Interviewer: The target is a putative adenylyl cyclase CyaB from Bacteroidota: MKIKNFEFKAKVGDHEKYENLLLKLNPIDYGTDHQIDTYFNTPKGRLKLREIEGKESKLIDYNRENVQGSKKSDIFLYKHEKDEALKQILSNQMGIKVIVDKKRKIYGIDNVKFHFDTVENLGTFIEVEAIDETEAFTLEELKEQCDFYYDYFSIQKEQVEKLSYSDLLLQNLGVIKQ

The starting minibinder is: GLTEEEIKELQNSRAFEVIEAYVIAKEGPDYTLEDLKDYIEDNGYDDIADEAIEAFKLIVENGLFWYLFSFELLDQ

Predicted structure:
Amino acid sequence: MKIKNFEFKAKVGDHEKYENLLLKLNPIDYGTDHQIDTYFNTPKGRLKLREIEGKESKLIDYNRENVQGSKKSDIFLYKHEKDEALKQILSNQMGIKVIVDKKRKIYGIDNVKFHFDTVENLGTFIEVEAIDETEAFTLEELKEQCDFYYDYFSIQKEQVEKLSYSDLLLQNLGVIKQ
Amino acid sequence: GLTEEEIKELQNSRAFEVIEAYVIAKEGPDYTLEDLKDYIEDNGYDDIADEAIEAFKLIVENGLFWYLFSFELLDQ
């Protein structure tokens, strides 16, 4: 029993052209989410508060240090209602490392999901994710699905982005290497 | 398939929290039952192992994985 995906992300000027192309294929409209991830300064690992409008908030503590011999992954989840006091306490005491403020419009065609993202201080992106949850596809078939949409959207090689939004923002701030 | 109430009940379970922690720790590109079992053993979740394994199977068999995880837990 194995779940796998293949995906690409591309920087675009705006969504209109790409969304109009996708709408010609009669996709399912899954709506829009507004997600704000606040990363706090910590001595190790990552501490992130995830807030999604209209949904439960999550404070996620995770340590992914590559320590040889370690078999334990230190992931702790605290699920809570939106809490401005908690956010203010963490912000004041630890400081903010970076904020990923993202609006995401979501479409689907079969096993493929399409994300139209507007990210504060980064711009506009599209993501195409081909997902296999049922072992109905090989990884190569998922790649072929992504390649089809890559060509359908006329994505150019220089538009492709492999970094996460948090990493891109950290690069812009000079915290990590480009 | 699962009803909306059954999905919410699943999402509120401790078994589901173990799967969430696994998904975060793994960060793709694939997820397997065998990796989940290793995660459970390595992180001291033996007391809820059977429930977490059955919850993972239920999620996969009902095609719920993407719905539950792809944009709420991962850095994207």

Designer: All structures and binding outcomes here are computed rather than measured, so they may be mistaken.

Interviewer: Binder T32 rests against target K2, and the backbone of binder L64 hydrogen-bonds to target E133. What affinity change is expected for T32->W/L64->H?

Designer: A predicted decrease, so the start remains the working design. The binder's placement becomes too uncertain for contacts to explain why.

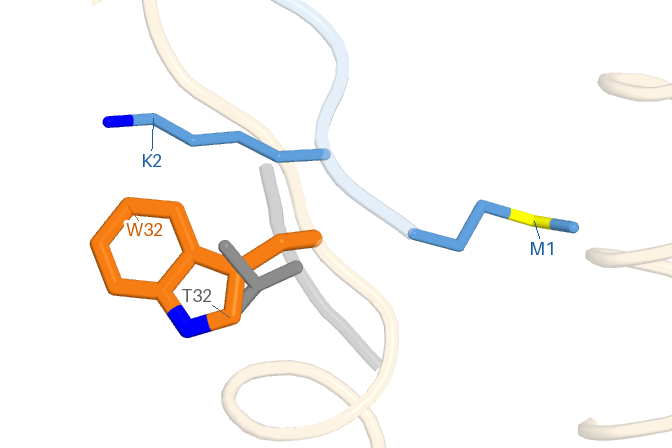
T32->W beside target M1 and K2, with the old side chain gray, the new one orange and target residues blue. Each close-up shows one of several predicted models, with close polar atoms joined by dashes; the discussion ignores those that don't recur across predictions.

Interviewer: Binder A21 touches target I75, while binder F71 grazes target D33, Q35 and R50. Is A21->K/F71->D an upgrade or a downgrade?

Designer: A predicted upgrade, and both edits enter the working design. K21 keeps the contact with target I75 and hydrogen-bonds to its backbone. D71 meets target I52 and bonds through its own backbone to target R50. Aspartate may suit this largely polar patch despite the like charge of target D33, but either edit could be responsible.

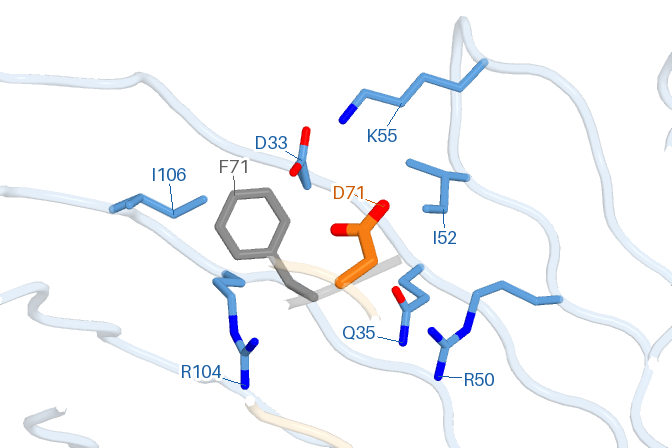
F71->D among target D33, Q35, R50, I52 and K55.

Interviewer: Binder F16 has no steady partner, and K21 holds target I75. Does F16->I/K21->G leave affinity intact?

Designer: No, predicted affinity drops. I16 also lacks a partner, and G21 hardly reaches target I75. Glycine probably sacrifices packing and may loosen the helix.

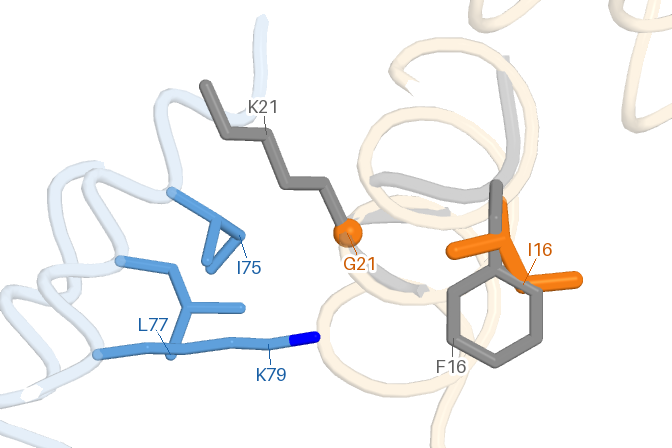
F16->I/K21->G with target I75, L77 and K79.

Interviewer: Binder P29 pairs backbones with target N5, and D71 contacts target R50 and I52. If we make P29->G/D71->F, do we lose affinity?

Designer: Yes, computed affinity falls. G29 only brushes target I3 and N5, while F71 touches target I52 without the bond to R50. A floppier loop and the lost hydrogen bonds could both contribute.

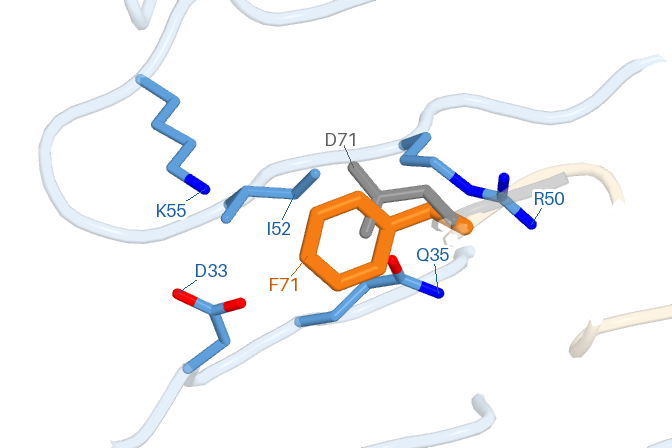
D71->F near target D33, R50, I52 and K55.

Interviewer: Binder D30 touches target K4 and forms a salt bridge with K2. Binder W66 lies against target I106, K113 and I131. What should we expect from D30->K/W66->N?

Designer: A decrease in modelled affinity. K30 loses the bridge. N66 touches target I131 and E133 but leaves I106 and K113. Placing positive charge beside lysines and removing a broad ring are both plausible costs.

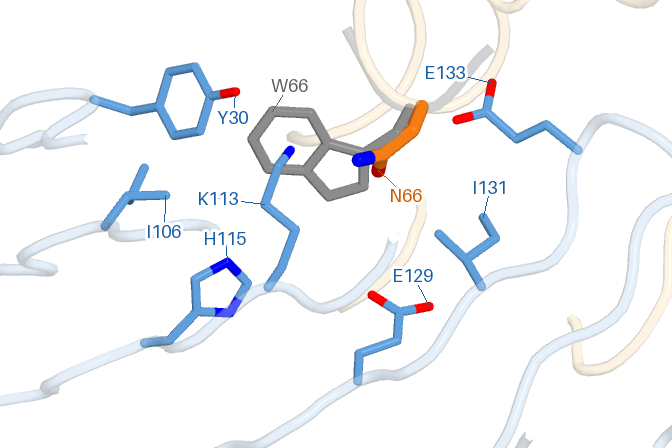
W66->N with target I106, K113, I131 and E133.

Interviewer: Binder K21 bonds to the backbone of target I75, and W66 covers the patch around target I106. Is K21->A/W66->Q a step up or down?

Designer: A large predicted step down. A21 keeps its packing but loses the hydrogen bond. Q66 hydrogen-bonds to target K113 and E129 yet loses I106, suggesting that new polar bonds cannot repay what these edits remove.

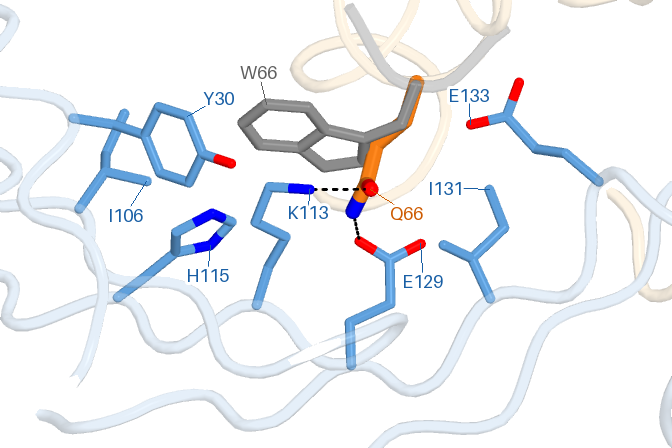
W66->Q with target I106, K113, E129 and I131.

Interviewer: Binder K57 touches target M1, and binder F65 nestles against target I3 and E133. Does affinity survive K57->S/F65->A?

Designer: No, it is predicted to drop sharply. Both smaller residues keep the same partners, so those contacts alone don't explain it. Alanine presumably buries much less surface than phenylalanine.

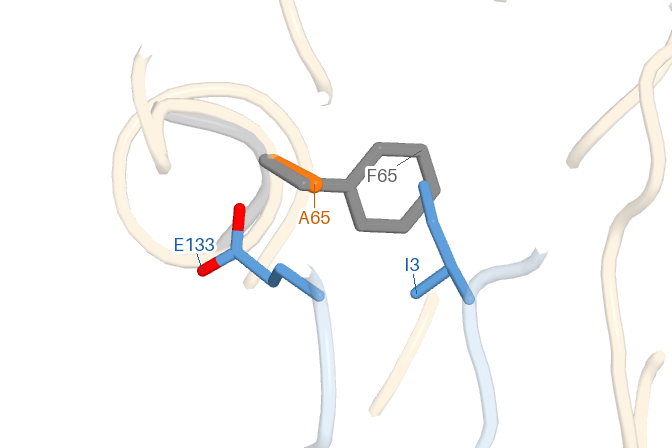
F65->A beside target I3 and E133.

Interviewer: With binder F65 on target I3 and E133, and binder D71 on target R50 and I52, does F65->N/D71->E cost affinity?

Designer: Yes, predicted affinity falls steeply. No reliable binding arrangement emerges, so the new contacts are unknown. Losing the aromatic ring may matter, though the longer acid could also fit poorly.

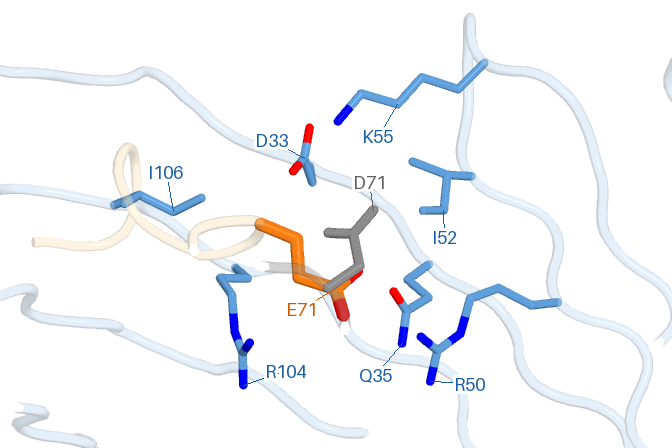
D71->E laid onto the earlier design's pose, near target D33, R50, I52 and K55.

Interviewer: Binder F65 and W66 cover target I3, I106 and I131, and both bond through their backbones to target E133. What change is expected for F65->R/W66->R?

Designer: A large decrease in predicted affinity, again without a trustworthy placement. Flexible, charged arginines are probably poor substitutes for rings lying on isoleucines.

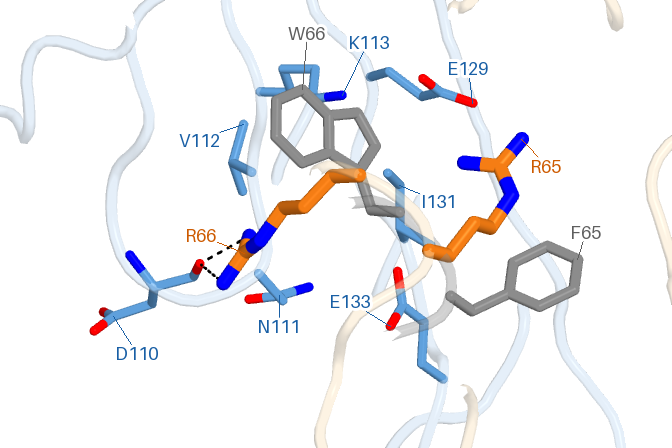
F65->R/W66->R with target K113, E129, I131 and E133.

Interviewer: Binder E17 skims target L77, and binder L64 now only grazes target E133. Is E17->A/L64->N an upgrade or a downgrade?

Designer: A predicted downgrade. A17 has no lasting contact, while the backbone of N64 bonds to target E133. Elsewhere, binder N43 and Y45 let go of target D74, but that happens in many designs, and the cause here is unclear.

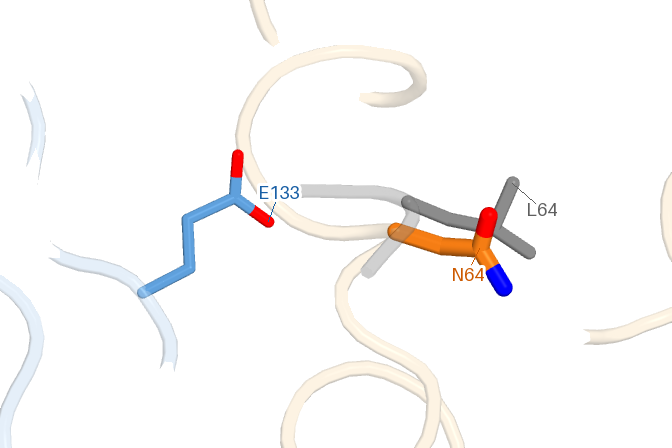
L64->N beside target E133.

Interviewer: Binder W66 reaches target I106, and binder D75 forms salt bridges with target K48 and R50. Does W66->Q/D75->I preserve affinity?

Designer: No, modelled affinity drops. Q66 hydrogen-bonds to target K113 but misses I106. I75 touches target R50 without any charge pairing. Reduced packing and lost salt bridges may both count.

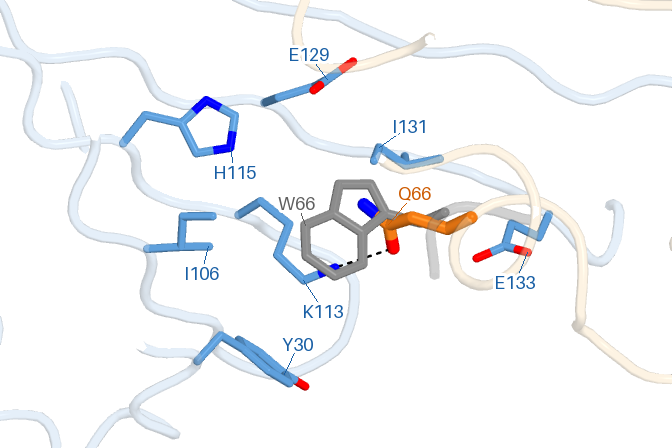
W66->Q among target I106, K113, I131 and E133.

Interviewer: Binder E27 pairs with the charge of target R46, and binder F65 sits on target I3 and E133. Do we lose affinity with E27->D/F65->A?

Designer: Yes, it is expected to fall. D27 has no steady contact, probably because it is too short for the bridge. A65 again keeps its partners, with less surface to offer them.

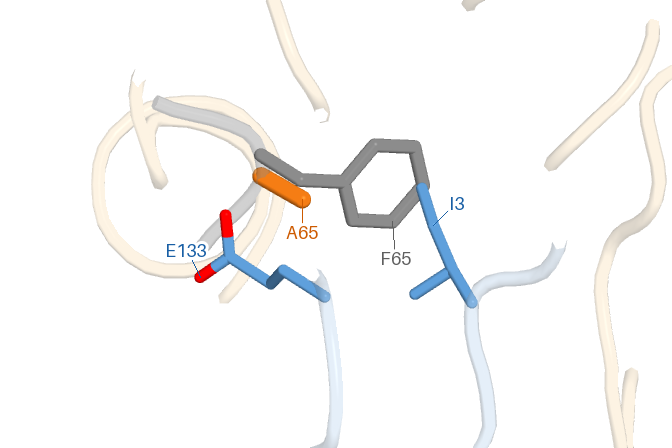
F65->A with target I3 and E133.

Interviewer: Binder D71 touches target I52 and D75 bridges to target K48 and R50, but they lie near target acids D33 and D37. What is expected from D71->F/D75->L?

Designer: Lower predicted affinity. F71 retains the backbone bond to target R50, and L75 finds no stable partner. Any relief from repulsion seems outweighed by the lost interactions.

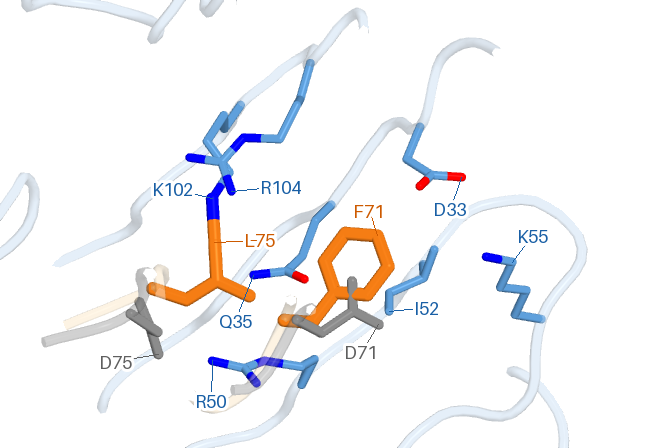
D71->F/D75->L near target D33, R50, I52 and K102.

Interviewer: Binder G63 scarcely meets target E133, and binder L74 leans on target H115. Is G63->L/L74->S a step up or down?

Designer: A predicted step up, and both edits join the working design. L63 rests against target T134, and S74 hydrogen-bonds to target R104. Leucine may add useful loop packing while serine suits a charged neighbourhood, though their contributions can't be separated.

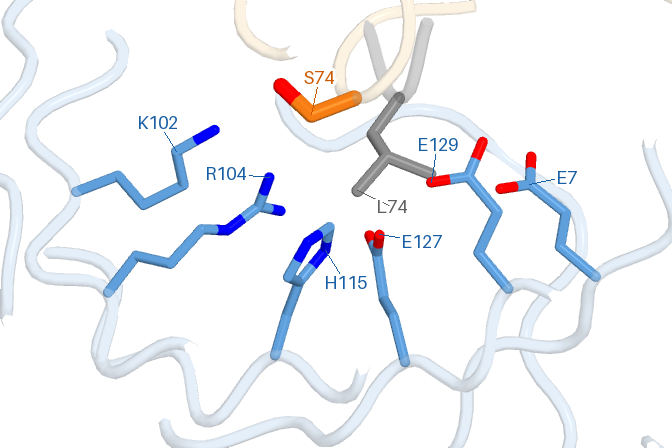
L74->S among target R104, H115, E127 and E129.

Interviewer: Binder E20 bridges to target K58 and K79, and binder F65 still covers target I3 and E133. Does E20->D/F65->H leave affinity intact?

Designer: No, computed affinity drops greatly, and the binding geometry is uncertain. A shorter acid might miss the lysines, and histidine is more polar than phenylalanine, but both explanations are guesses.

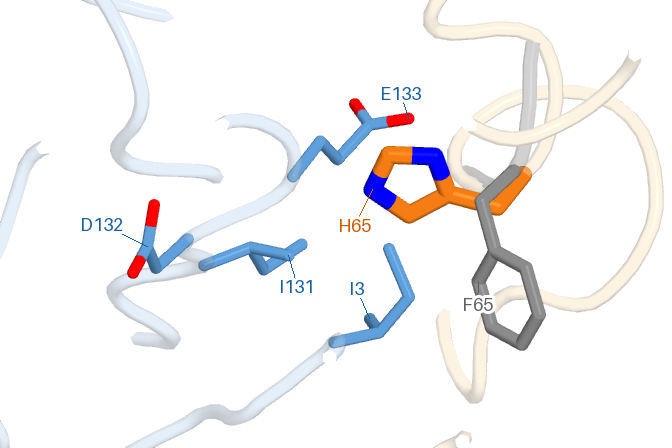
F65->H laid onto the earlier design's pose, beside target I3, I131 and E133.

Interviewer: Binder W66 now also touches target Y30, and D75 keeps its bridges to target K48 and R50. Does W66->Q/D75->I cost affinity in this setting?

Designer: Yes, predicted affinity falls again. Q66 bonds to target K113 but loses Y30 and I106, and binder I75 has no steady partner. The ring, the acid or both apparently still matter.

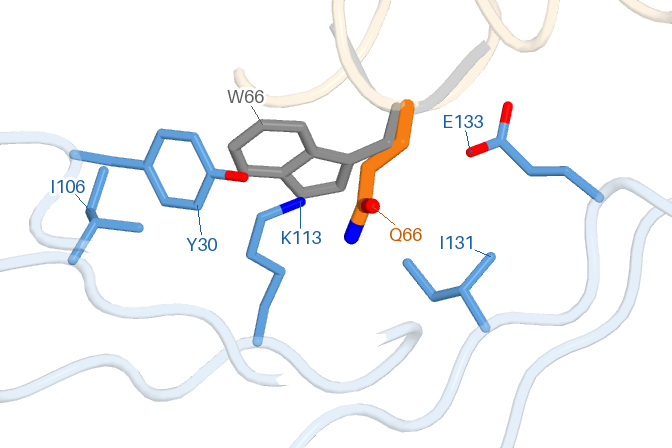
W66->Q with target Y30, I106, K113 and I131.

Interviewer: Binder D71 now forms a salt bridge with target K55, alongside those from D75 to target K48 and R50. What change is expected for D71->M/D75->Y?

Designer: A large predicted decrease. M71 touches target D33, while Y75 merely brushes target K102, R104 and Y165. Neither replaces the salt bridges, which is the likely cost.

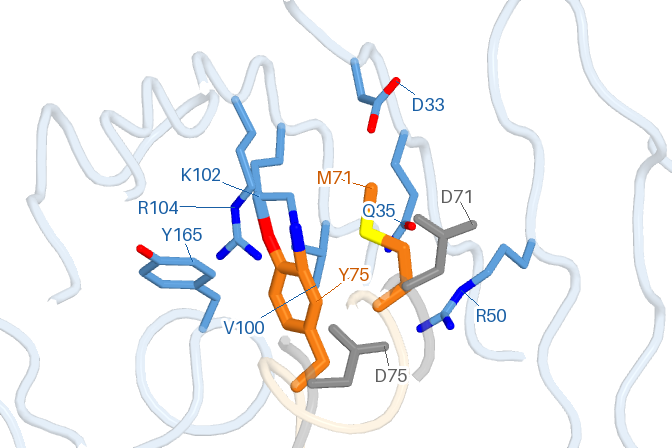
D71->M/D75->Y near target D33, R50, K102, R104 and Y165.

Interviewer: Binder D30 bridges to target K2 and touches K4, and binder V60 contacts target M1 and I3. Is D30->E/V60->F an upgrade or a downgrade?

Designer: A predicted upgrade, so both edits are carried forward. E30 keeps the bridge but leaves target K4. F60 retains target M1 and I3 and adds K2 and E135. The larger ring may fill this space better, though the longer acid could contribute too.

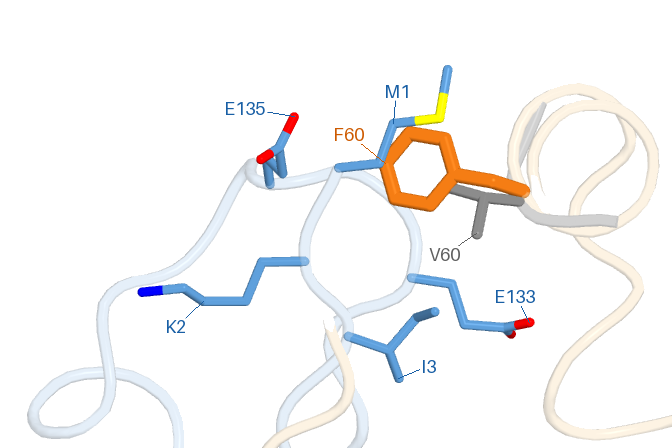
V60->F among target M1, K2, I3 and E135.

Interviewer: Which design comes out best overall?

Designer: The one carrying A21->K/D30->E/V60->F/G63->L/F71->D/L74->S. It has a confidently modelled interface and is predicted to bind far better than the start: GLTEEEIKELQNSRAFEVIEKYVIAKEGPEYTLEDLKDYIEDNGYDDIADEAIEAFKLIFENLLFWYLFSDELSDQ

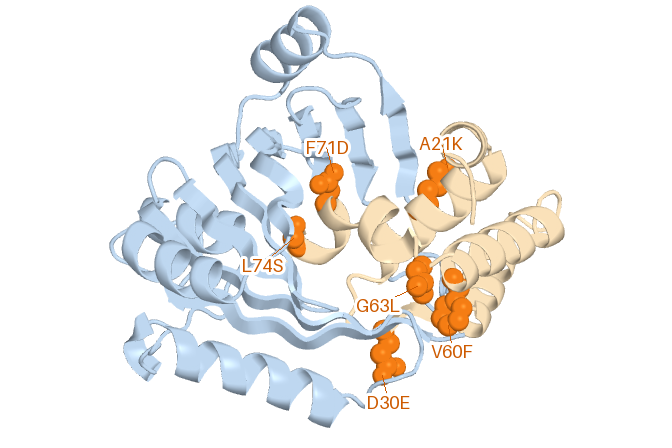
The final complex, with the target pale blue, the binder pale orange and side chains that differ from the start as orange spheres.

Interviewer: What does this target want from a binder?

Designer: The predictions favor broad hydrophobic side chains: binder F60 and F65 around target I3, binder W66 across target Y30, I106, K113 and I131, and binder L63 against target T134. Backbone bonds tie binder P29, Y31 and L33 to the target's N-terminal stretch, and binder F65 and W66 to target E133. Binder K21, I24 and A25 gather around target I75.

They also favor acids facing positive charges: binder E20 at target K58 and K79, binder E27 at target R46 and R64, binder E30 at target K2, and binder D71, E72 and D75 around target K48, R50, K55 and K58. Small, polar binder S74 reaches target R104.

The edits come in pairs, so each preference is an inference. Still, the predictions argue against small or polar replacements for binder F65 and W66, hydrophobic replacements for D71 and D75, shortening E20, K21 or E27, and reversing the charge at position 30.